User: What chemical problem does this site on the C2 domain of human synaptotagmin-1 pose for a nanobody?

Target: KLGDICFSLRYVPTAGKLTVVILEAKNLKKMDVGGLSDPYVKIHLMQNGKRLKKKKTTIKKNTLNPYYNESFSFEVPFEQIQKVQVVVTVLDYDKIGKNDAIGKVFVGYNSTGAELRHWSDMLANPRRPIAQWH

Starting nanobody: QVQLVESGGGMVQPGGSLRLSCAASGFFFDFGIMSWVRRAPGKGPEWVSTINFDSSRKDYADSVKGRFTISRDNAKNTLYLQMNSLKPEDTALYYCAKEERGEGEKHDYWGQGTQVTVSS

Computed backbone of the complex, before any changes:
């Protein structure tokens, strides 16, 4: 584990709207020796091993403890919500065009432990955002 | 609709203390990051402090470290700023703030502010 990330999950079943808010990350491992850490977060909606959608946060310069508070919504019909995964990847931006992943976590289909508890809490509390550290 | 209402400001002598409050409504307070920002006469906004949703992380501007304490009561939807050892330089209009970004668009919310005046 290369640091911690906090995000919230919210699902509105009647609208088929899944909302992920990337709140913050902390204690990220420095990936570049001698360089600056410029973290950002990619959010991938996955189903059946395929990436359906991707979104990304802004880049926060020179920090291992970024605040984001950035919201991203996806259209996921109620009949599909149990079949998708949300993959959250923290990356270190490299101005030369090469970005290294710092860490990755997923929630949803086939998740376990705390990740499954987060997804389950979201589903049990429709229309209410549920935040959790990972 | 998001509403933020600051209170608790006033006039105080140097070395004194004040506690500011911010009543929040119109959003899920206990899932958001909240900040205090101040604006001194003739100056632009200055970030003062930030607290995360569960109070596990609190950050302060260097000018206020050791003197100010941010806190929140999620059951009461209220943000606080305890200000100790006040200096004339702390004189400003203090706002609680909610900054967020949705689908690439930045949204900033703050109230009308509460005035803090530190003078002998």
């Amino acid at each position: 584990k290369l640091g911690d990330i906090c995000f919230s999950l919210r699902y509105v079943p009647t609208a088929g709207k899944l909302t992920v808010v990337i709140l913050e990350a902390k204690n990220l491992k420095k990936m570049d020796v001698g360089g600056l850490s410029d973290p950002y977060v990619k959010i991938h909606l996955m189903q059946n091993g395929k990436r359906l959608k991707k979104k990304k946060t802004t880049i926060k310069k020179n920090t291992l403890n970024p605040y984001y508070n950035e919201s991203f919504s996806f259209e996921v019909p109620f009949e599909q919500i149990q079949k998708v995964q949300v993959v959250v990847t923290v990356l270190d931006y490299d101005k030369i065009g090469k970005n290294d992943a710092i860490g990755k976590v997923f929630v949803g289909y086939n998740s376990t432990g705390a990740e499954l508890r987060h997804w389950s809490d979201m589903l049990a509390n429709p229309r209410r955002p549920i935040a959790q550290w990972h | 609709q998001v509403q933020l209402v600051e209170s608790g400001g006033g006039m105080v002598q140097p070395g004194g203390s004040l506690r500011l409050s911010c009543a929040a409504s119109g959003f899920f307070f206990d899932f958001g990051i909240m900040s205090w920002v101040r604006r001194a006469p003739g100056k632009g906004p200055e970030w003062v402090s930030t607290i995360n949703f569960d109070s596990s992380r609190k950050d302060y501007a260097d000018s206020v470290k050791g003197r100010f304490t941010i806190s929140r009561d999620n059951a009461k939807n209220t943000l606080y700023l305890q200000m100790n050892s006040l200096k004339p330089e702390d004189t400003a209009l203090y706002y609680c703030a909610k900054e967020e970004r949705g689908e690439g668009e930045k949204h900033d919310y703050w109230g009308q502010g509460t005035q803090v005046t530190v003078s002998s």

Advisor: The site is a stretch of β-sheet and adjoining loops where charged, polar and hydrophobic groups lie side by side. A binder has to cover the greasy parts while compensating polar groups for the water they lose. All structures and binding effects here are computed, not measured. Numbering runs sequentially along each chain rather than by an antibody scheme.

User: Tell me what Asp30→Glu, Phe31→Ile and Phe53→Pro together do to predicted affinity.

Advisor: They raise it in the model. In CDR1, Asp30 has no steady partner, whereas the longer Glu30 forms a salt bridge with target Arg128. Ile31 keeps the phenylalanine's contact with target Pro129 but gives up Ile130 and Ala131. In CDR2, Pro53 only grazes target Glu24, where Phe53 rests against Cys6, Ala131 and Trp133. Binder Phe28 also picks up target Arg10. No mutation can take sole credit, and all three enter the parent sequence, the best design so far.

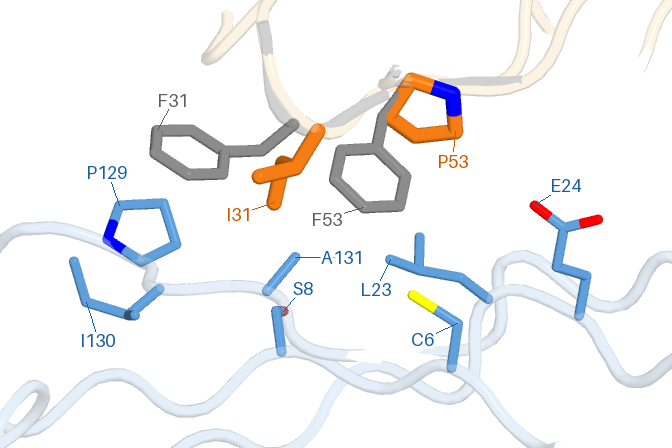
Phe31→Ile and Phe53→Pro, with old side chains gray, new ones orange and target residues, including Glu24, Pro129 and Ala131, blue. Dashes in these pictures mark polar contacts in a single prediction; the text follows the consensus of the predictions, so the two can differ.

User: Should I expect Phe28→Pro to boost binding?

Advisor: No, expect a steep decline. This CDR1 ring lies against target Arg10 and Pro129, and with proline the nanobody cannot be placed reliably. Losing the aromatic surface and constraining the loop's backbone could both contribute.

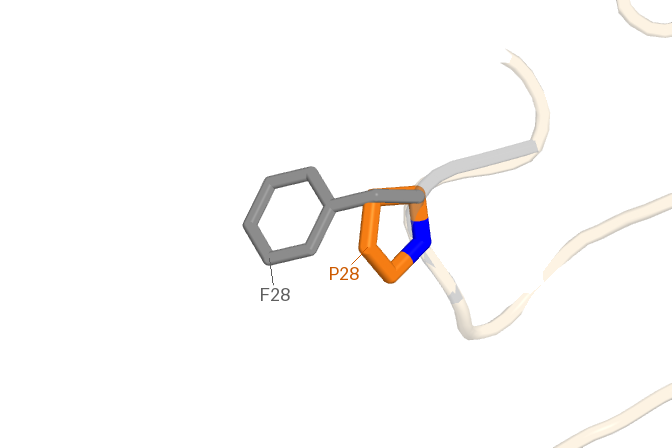
Phe28→Pro, with the old binder laid onto the new pose and no target residue near enough to draw.

User: Quick question: does Ile33→Val improve predicted binding?

Advisor: No, it is predicted to bind far worse. Ile33 in CDR1 nestles against target Leu23 and Tyr67. Valine is just one carbon shorter, which suggests a close hydrophobic fit matters here, though its complex is too uncertain to show what is lost.

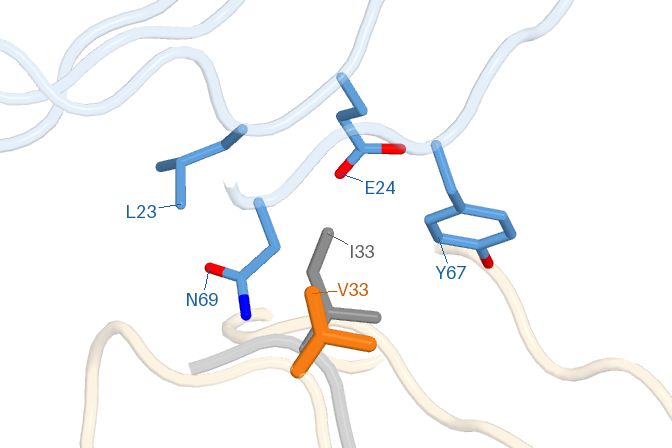
Ile33→Val beside target Leu23, Glu24, Tyr67 and Asn69.

User: Is the design with Asn52→Tyr, Pro53→Trp and Glu100→His an improvement over the parent sequence?

Advisor: No, it is a large predicted step backward. In the parent, Asn52 hydrogen-bonds to target Glu24, while Pro53 and CDR3's Glu100 only brush the target. The new design has no dependable binding geometry. Adjacent bulky rings may crowd CDR2, but the mutations' effects cannot be separated.

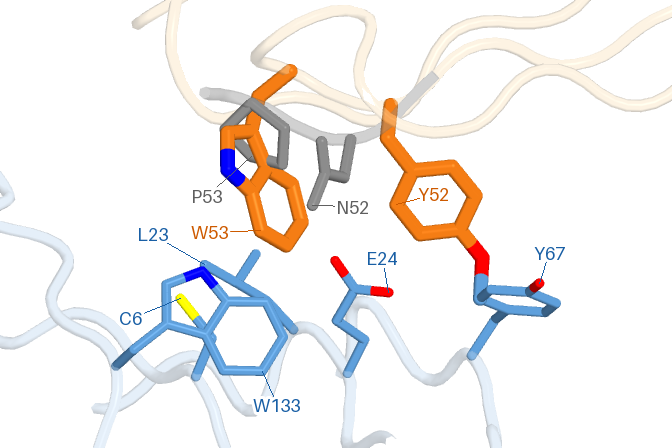
Asn52→Tyr and Pro53→Trp near target Leu23, Glu24, Tyr67 and Trp133.

User: Tell me what Glu99→Gln does to modelled affinity.

Advisor: It leaves it about unchanged in the model, so the parent stays. Either residue at this CDR3 position hydrogen-bonds to target Asn69 through its own backbone, and the negative charge seems dispensable. Contacts shift elsewhere, with binder Phe28 trading target Arg10 for Arg128, to no net benefit.

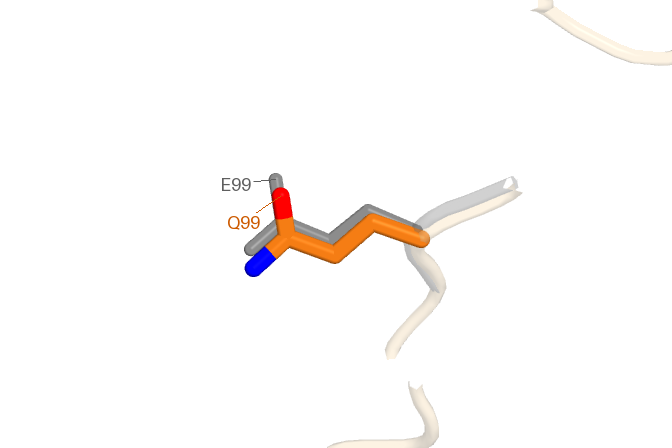
Glu99→Gln, with no target residue close enough to draw.

User: Should I expect Pro53→His to boost binding?

Advisor: Yes, a large boost is predicted, and this becomes the parent sequence. Where proline skims target Glu24, histidine settles against Leu23 and Ala131, and binder Ile31 gains target Ser8. The flat, partly polar ring may cover this patch better, and removing proline may also relax CDR2.

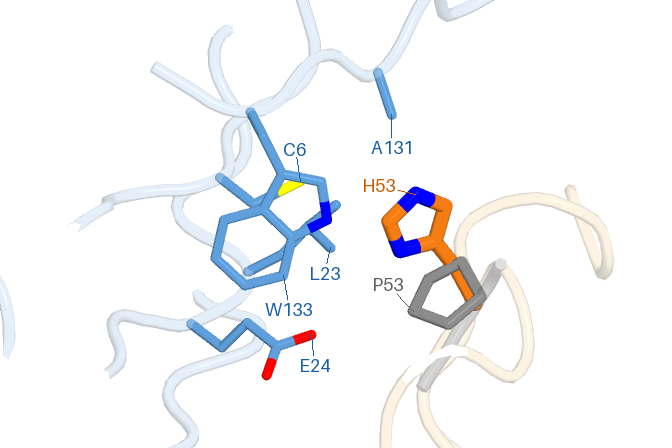
Pro53→His among target Cys6, Leu23, Glu24, Ala131 and Trp133.

User: Does Ile31→Gln make the nanobody bind better in the model?

Advisor: No, predicted binding is much worse. Isoleucine touches target Ser8 and Pro129. Glutamine lies along Pro129, Ile130 and Ala131 and hydrogen-bonds to the target backbone there, while binder His53 loses target Leu23. The added bonds look attractive, but they may not repay the cost of stripping water from an amide.

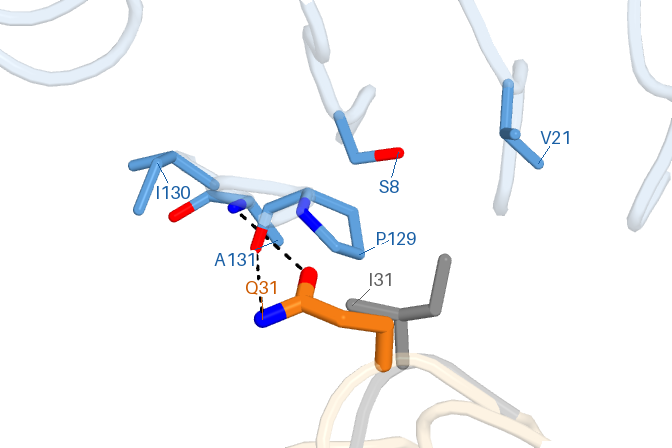
Ile31→Gln beside target Ser8, Pro129, Ile130 and Ala131.

User: Is the Arg57→Lys design an improvement over the parent sequence?

Advisor: No, it is a major predicted setback. Arg57 in CDR2 forms a salt bridge with target Glu24, and both leans on and hydrogen-bonds to Asn65 and Tyr67. Lysine keeps the bridge and bonds to the backbone of target Ala25 and Asn65, but loses the Tyr67 hydrogen bond and the Asn65 packing. Binder Ile31 and His53 lose contacts too. Charge alone seems unable to replace arginine's broad, flat guanidinium group.

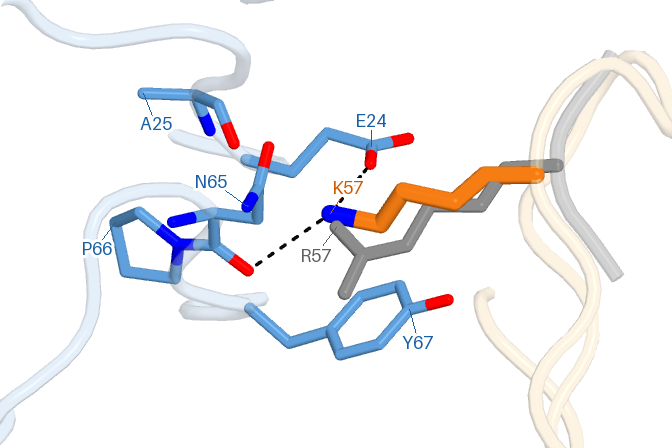
Arg57→Lys with target Glu24, Ala25, Asn65 and Tyr67.

User: Tell me what Glu99→Phe does to computed affinity.

Advisor: Computed affinity rises, and Phe99 joins the parent sequence. The contacts do not explain why, since the residue makes the same backbone hydrogen bond to target Asn69 and nothing more. Because glutamine brings no gain, the ring probably does more than remove a charge, perhaps by supporting the shape of CDR3.

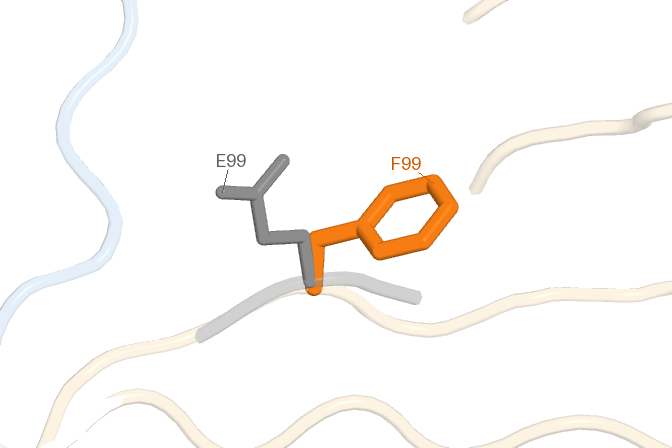
Glu99→Phe, with no target residue within drawing range.

User: Should I expect Phe99→Ala, Arg101→Glu and Gly102→Ile to boost binding?

Advisor: No, expect a decline. CDR3 keeps its backbone pairing with target Asn69 and Ser71, and position 102 still only grazes Ser71. However, Glu101 loses arginine's contact with target Thr58 and puts a negative charge beside Glu70, and binder Glu30 loses its salt bridge. Repulsion is a plausible cause, but so is removing the Phe99 ring or the flexible glycine.

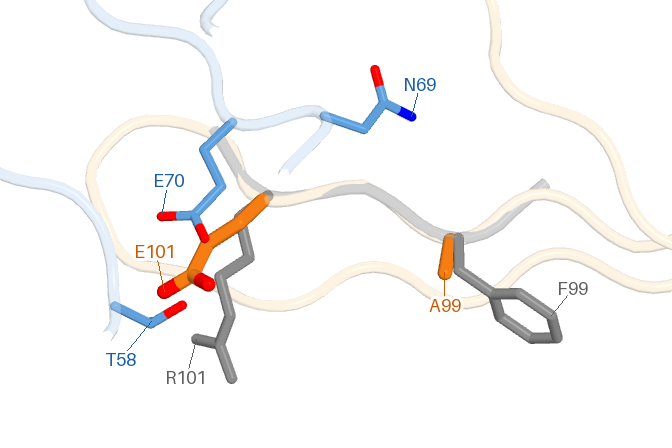
Arg101→Glu and Phe99→Ala with target Thr58, Asn69 and Glu70.

User: Quick question: do Asn52→Ser, Asp54→Phe and Gly102→Leu improve predicted binding?

Advisor: No, predicted binding stays about the same, and the parent is kept. Ser52 gives up the hydrogen bond to target Glu24, Phe54 replaces a hydrogen bond to target Trp133 with packing, and Leu102 hardly reaches target Ser71. Elsewhere, binder Ile33, His53 and Arg57 gain contacts while Phe28 and Glu30 lose some. Gains and losses may cancel.

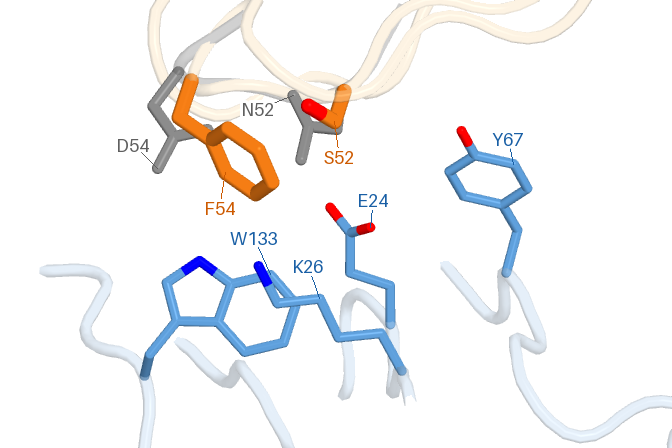
Asn52→Ser and Asp54→Phe near target Glu24, Lys26, Tyr67 and Trp133.

User: Is the Arg101→Lys design an improvement over the parent sequence?

Advisor: No, it is a predicted step backward. Lysine preserves the charge, the packing against target Thr58 and Glu70, and the backbone pairing with Asn69 and Ser71. A further hydrogen bond from its backbone to Ser71 disappears, so arginine may seat the loop more precisely.

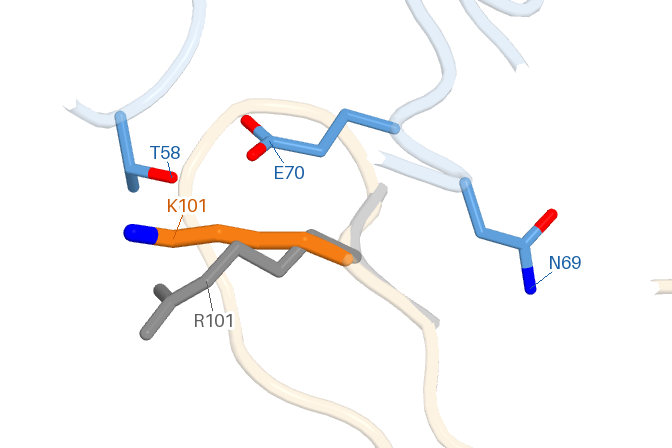
Arg101→Lys beside target Thr58, Asn69 and Glu70.

User: Tell me what His53→Val does to predicted affinity.

Advisor: It lowers it in the model. In the current parent, histidine touches target Cys6, Leu23, Glu24, Ala131 and Trp133 only lightly. Valine presses on Leu23 alone, binder Ile33 loses that same residue, and binder Asn52 gains target Tyr67. Broad, light coverage may suit this patch better than a compact branched group.

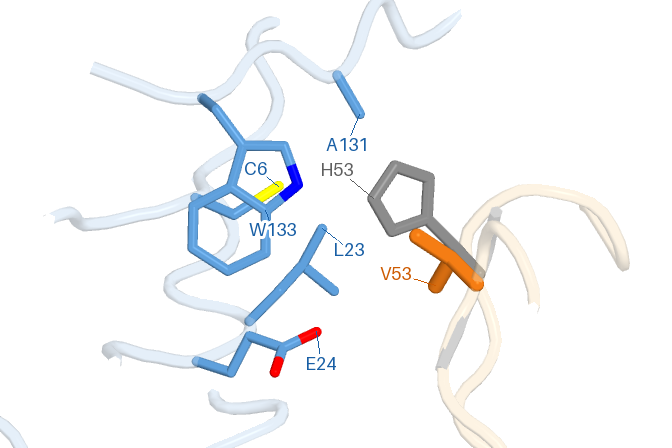
His53→Val among target Cys6, Leu23, Glu24, Ala131 and Trp133.

User: Should I expect Glu103→His to boost binding?

Advisor: No, expect a drop. Glu103 in CDR3 forms a salt bridge with target Lys55, pairs backbones with Ser71, rests on Phe72 and hydrogen-bonds to the Ser73 backbone. Histidine retains only a glancing contact with Ser71. The carboxylate probably helps hold this segment against the target strand.

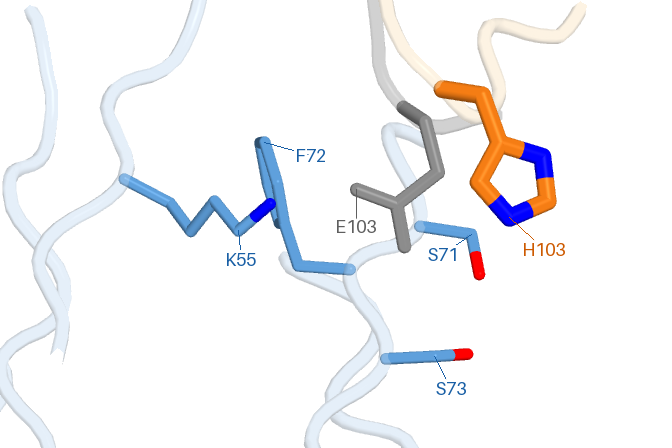
Glu103→His with target Lys55, Ser71, Phe72 and Ser73.

User: Does Glu30→Asp make the nanobody bind better in the model?

Advisor: No, modelled binding stays about the same, and Glu30 remains. The shorter aspartate loses the salt bridge to target Arg128, and binder Asn52 and Asp54 also lose contacts. That bridge appears to contribute little, perhaps because water competes well for both charges.

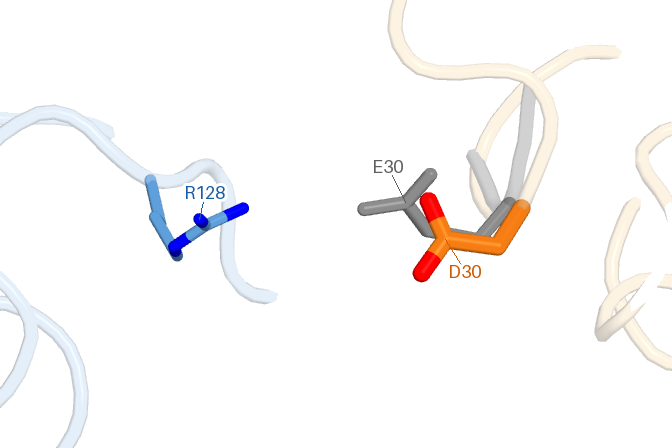
Glu30→Asp near target Arg128.

User: Which design comes out best overall?

Advisor: It is the one carrying Asp30→Glu, Phe31→Ile, Phe53→His and Glu99→Phe. It is predicted to bind far better than the start, and its interface is modelled with confidence.

Final nanobody: QVQLVESGGGMVQPGGSLRLSCAASGFFFEIGIMSWVRRAPGKGPEWVSTINHDSSRKDYADSVKGRFTISRDNAKNTLYLQMNSLKPEDTALYYCAKFERGEGEKHDYWGQGTQVTVSS

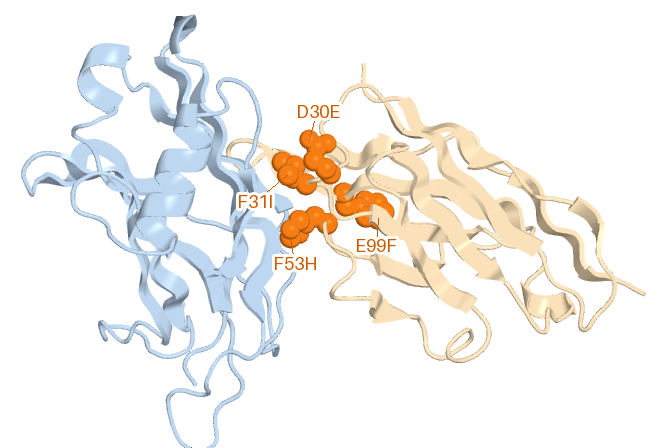
The whole final complex, with the target pale blue, the binder pale orange and side chains that differ from the start as orange spheres.

User: So what does this target want from a binder?

Advisor: In CDR1, the predictions favor hydrophobic side chains: Phe28 against target Arg10, Arg128 and Pro129, Ile31 on target Pro129, and Ile33 against target Leu23 and Tyr67. In CDR2, they favor histidine at 53 over proline or valine, and arginine at 57 to engage target Glu24, Asn65 and Tyr67 together. In CDR3, they favor backbone pairing with target Asn69 and Ser71, supported by Phe99, by Arg101 beside target Glu70, and by Glu103 facing target Lys55.

Binder position 30 accepts either acid, and 52, 54 and 102 tolerate at least one joint substitution. The predictions argue against proline at 28, glutamine at 31 and histidine at 103, and less certainly against paired bulky rings at 52 and 53 or an acid at 101. They also disfavor swaps that look conservative: valine for Ile33, and lysine for Arg57 or Arg101.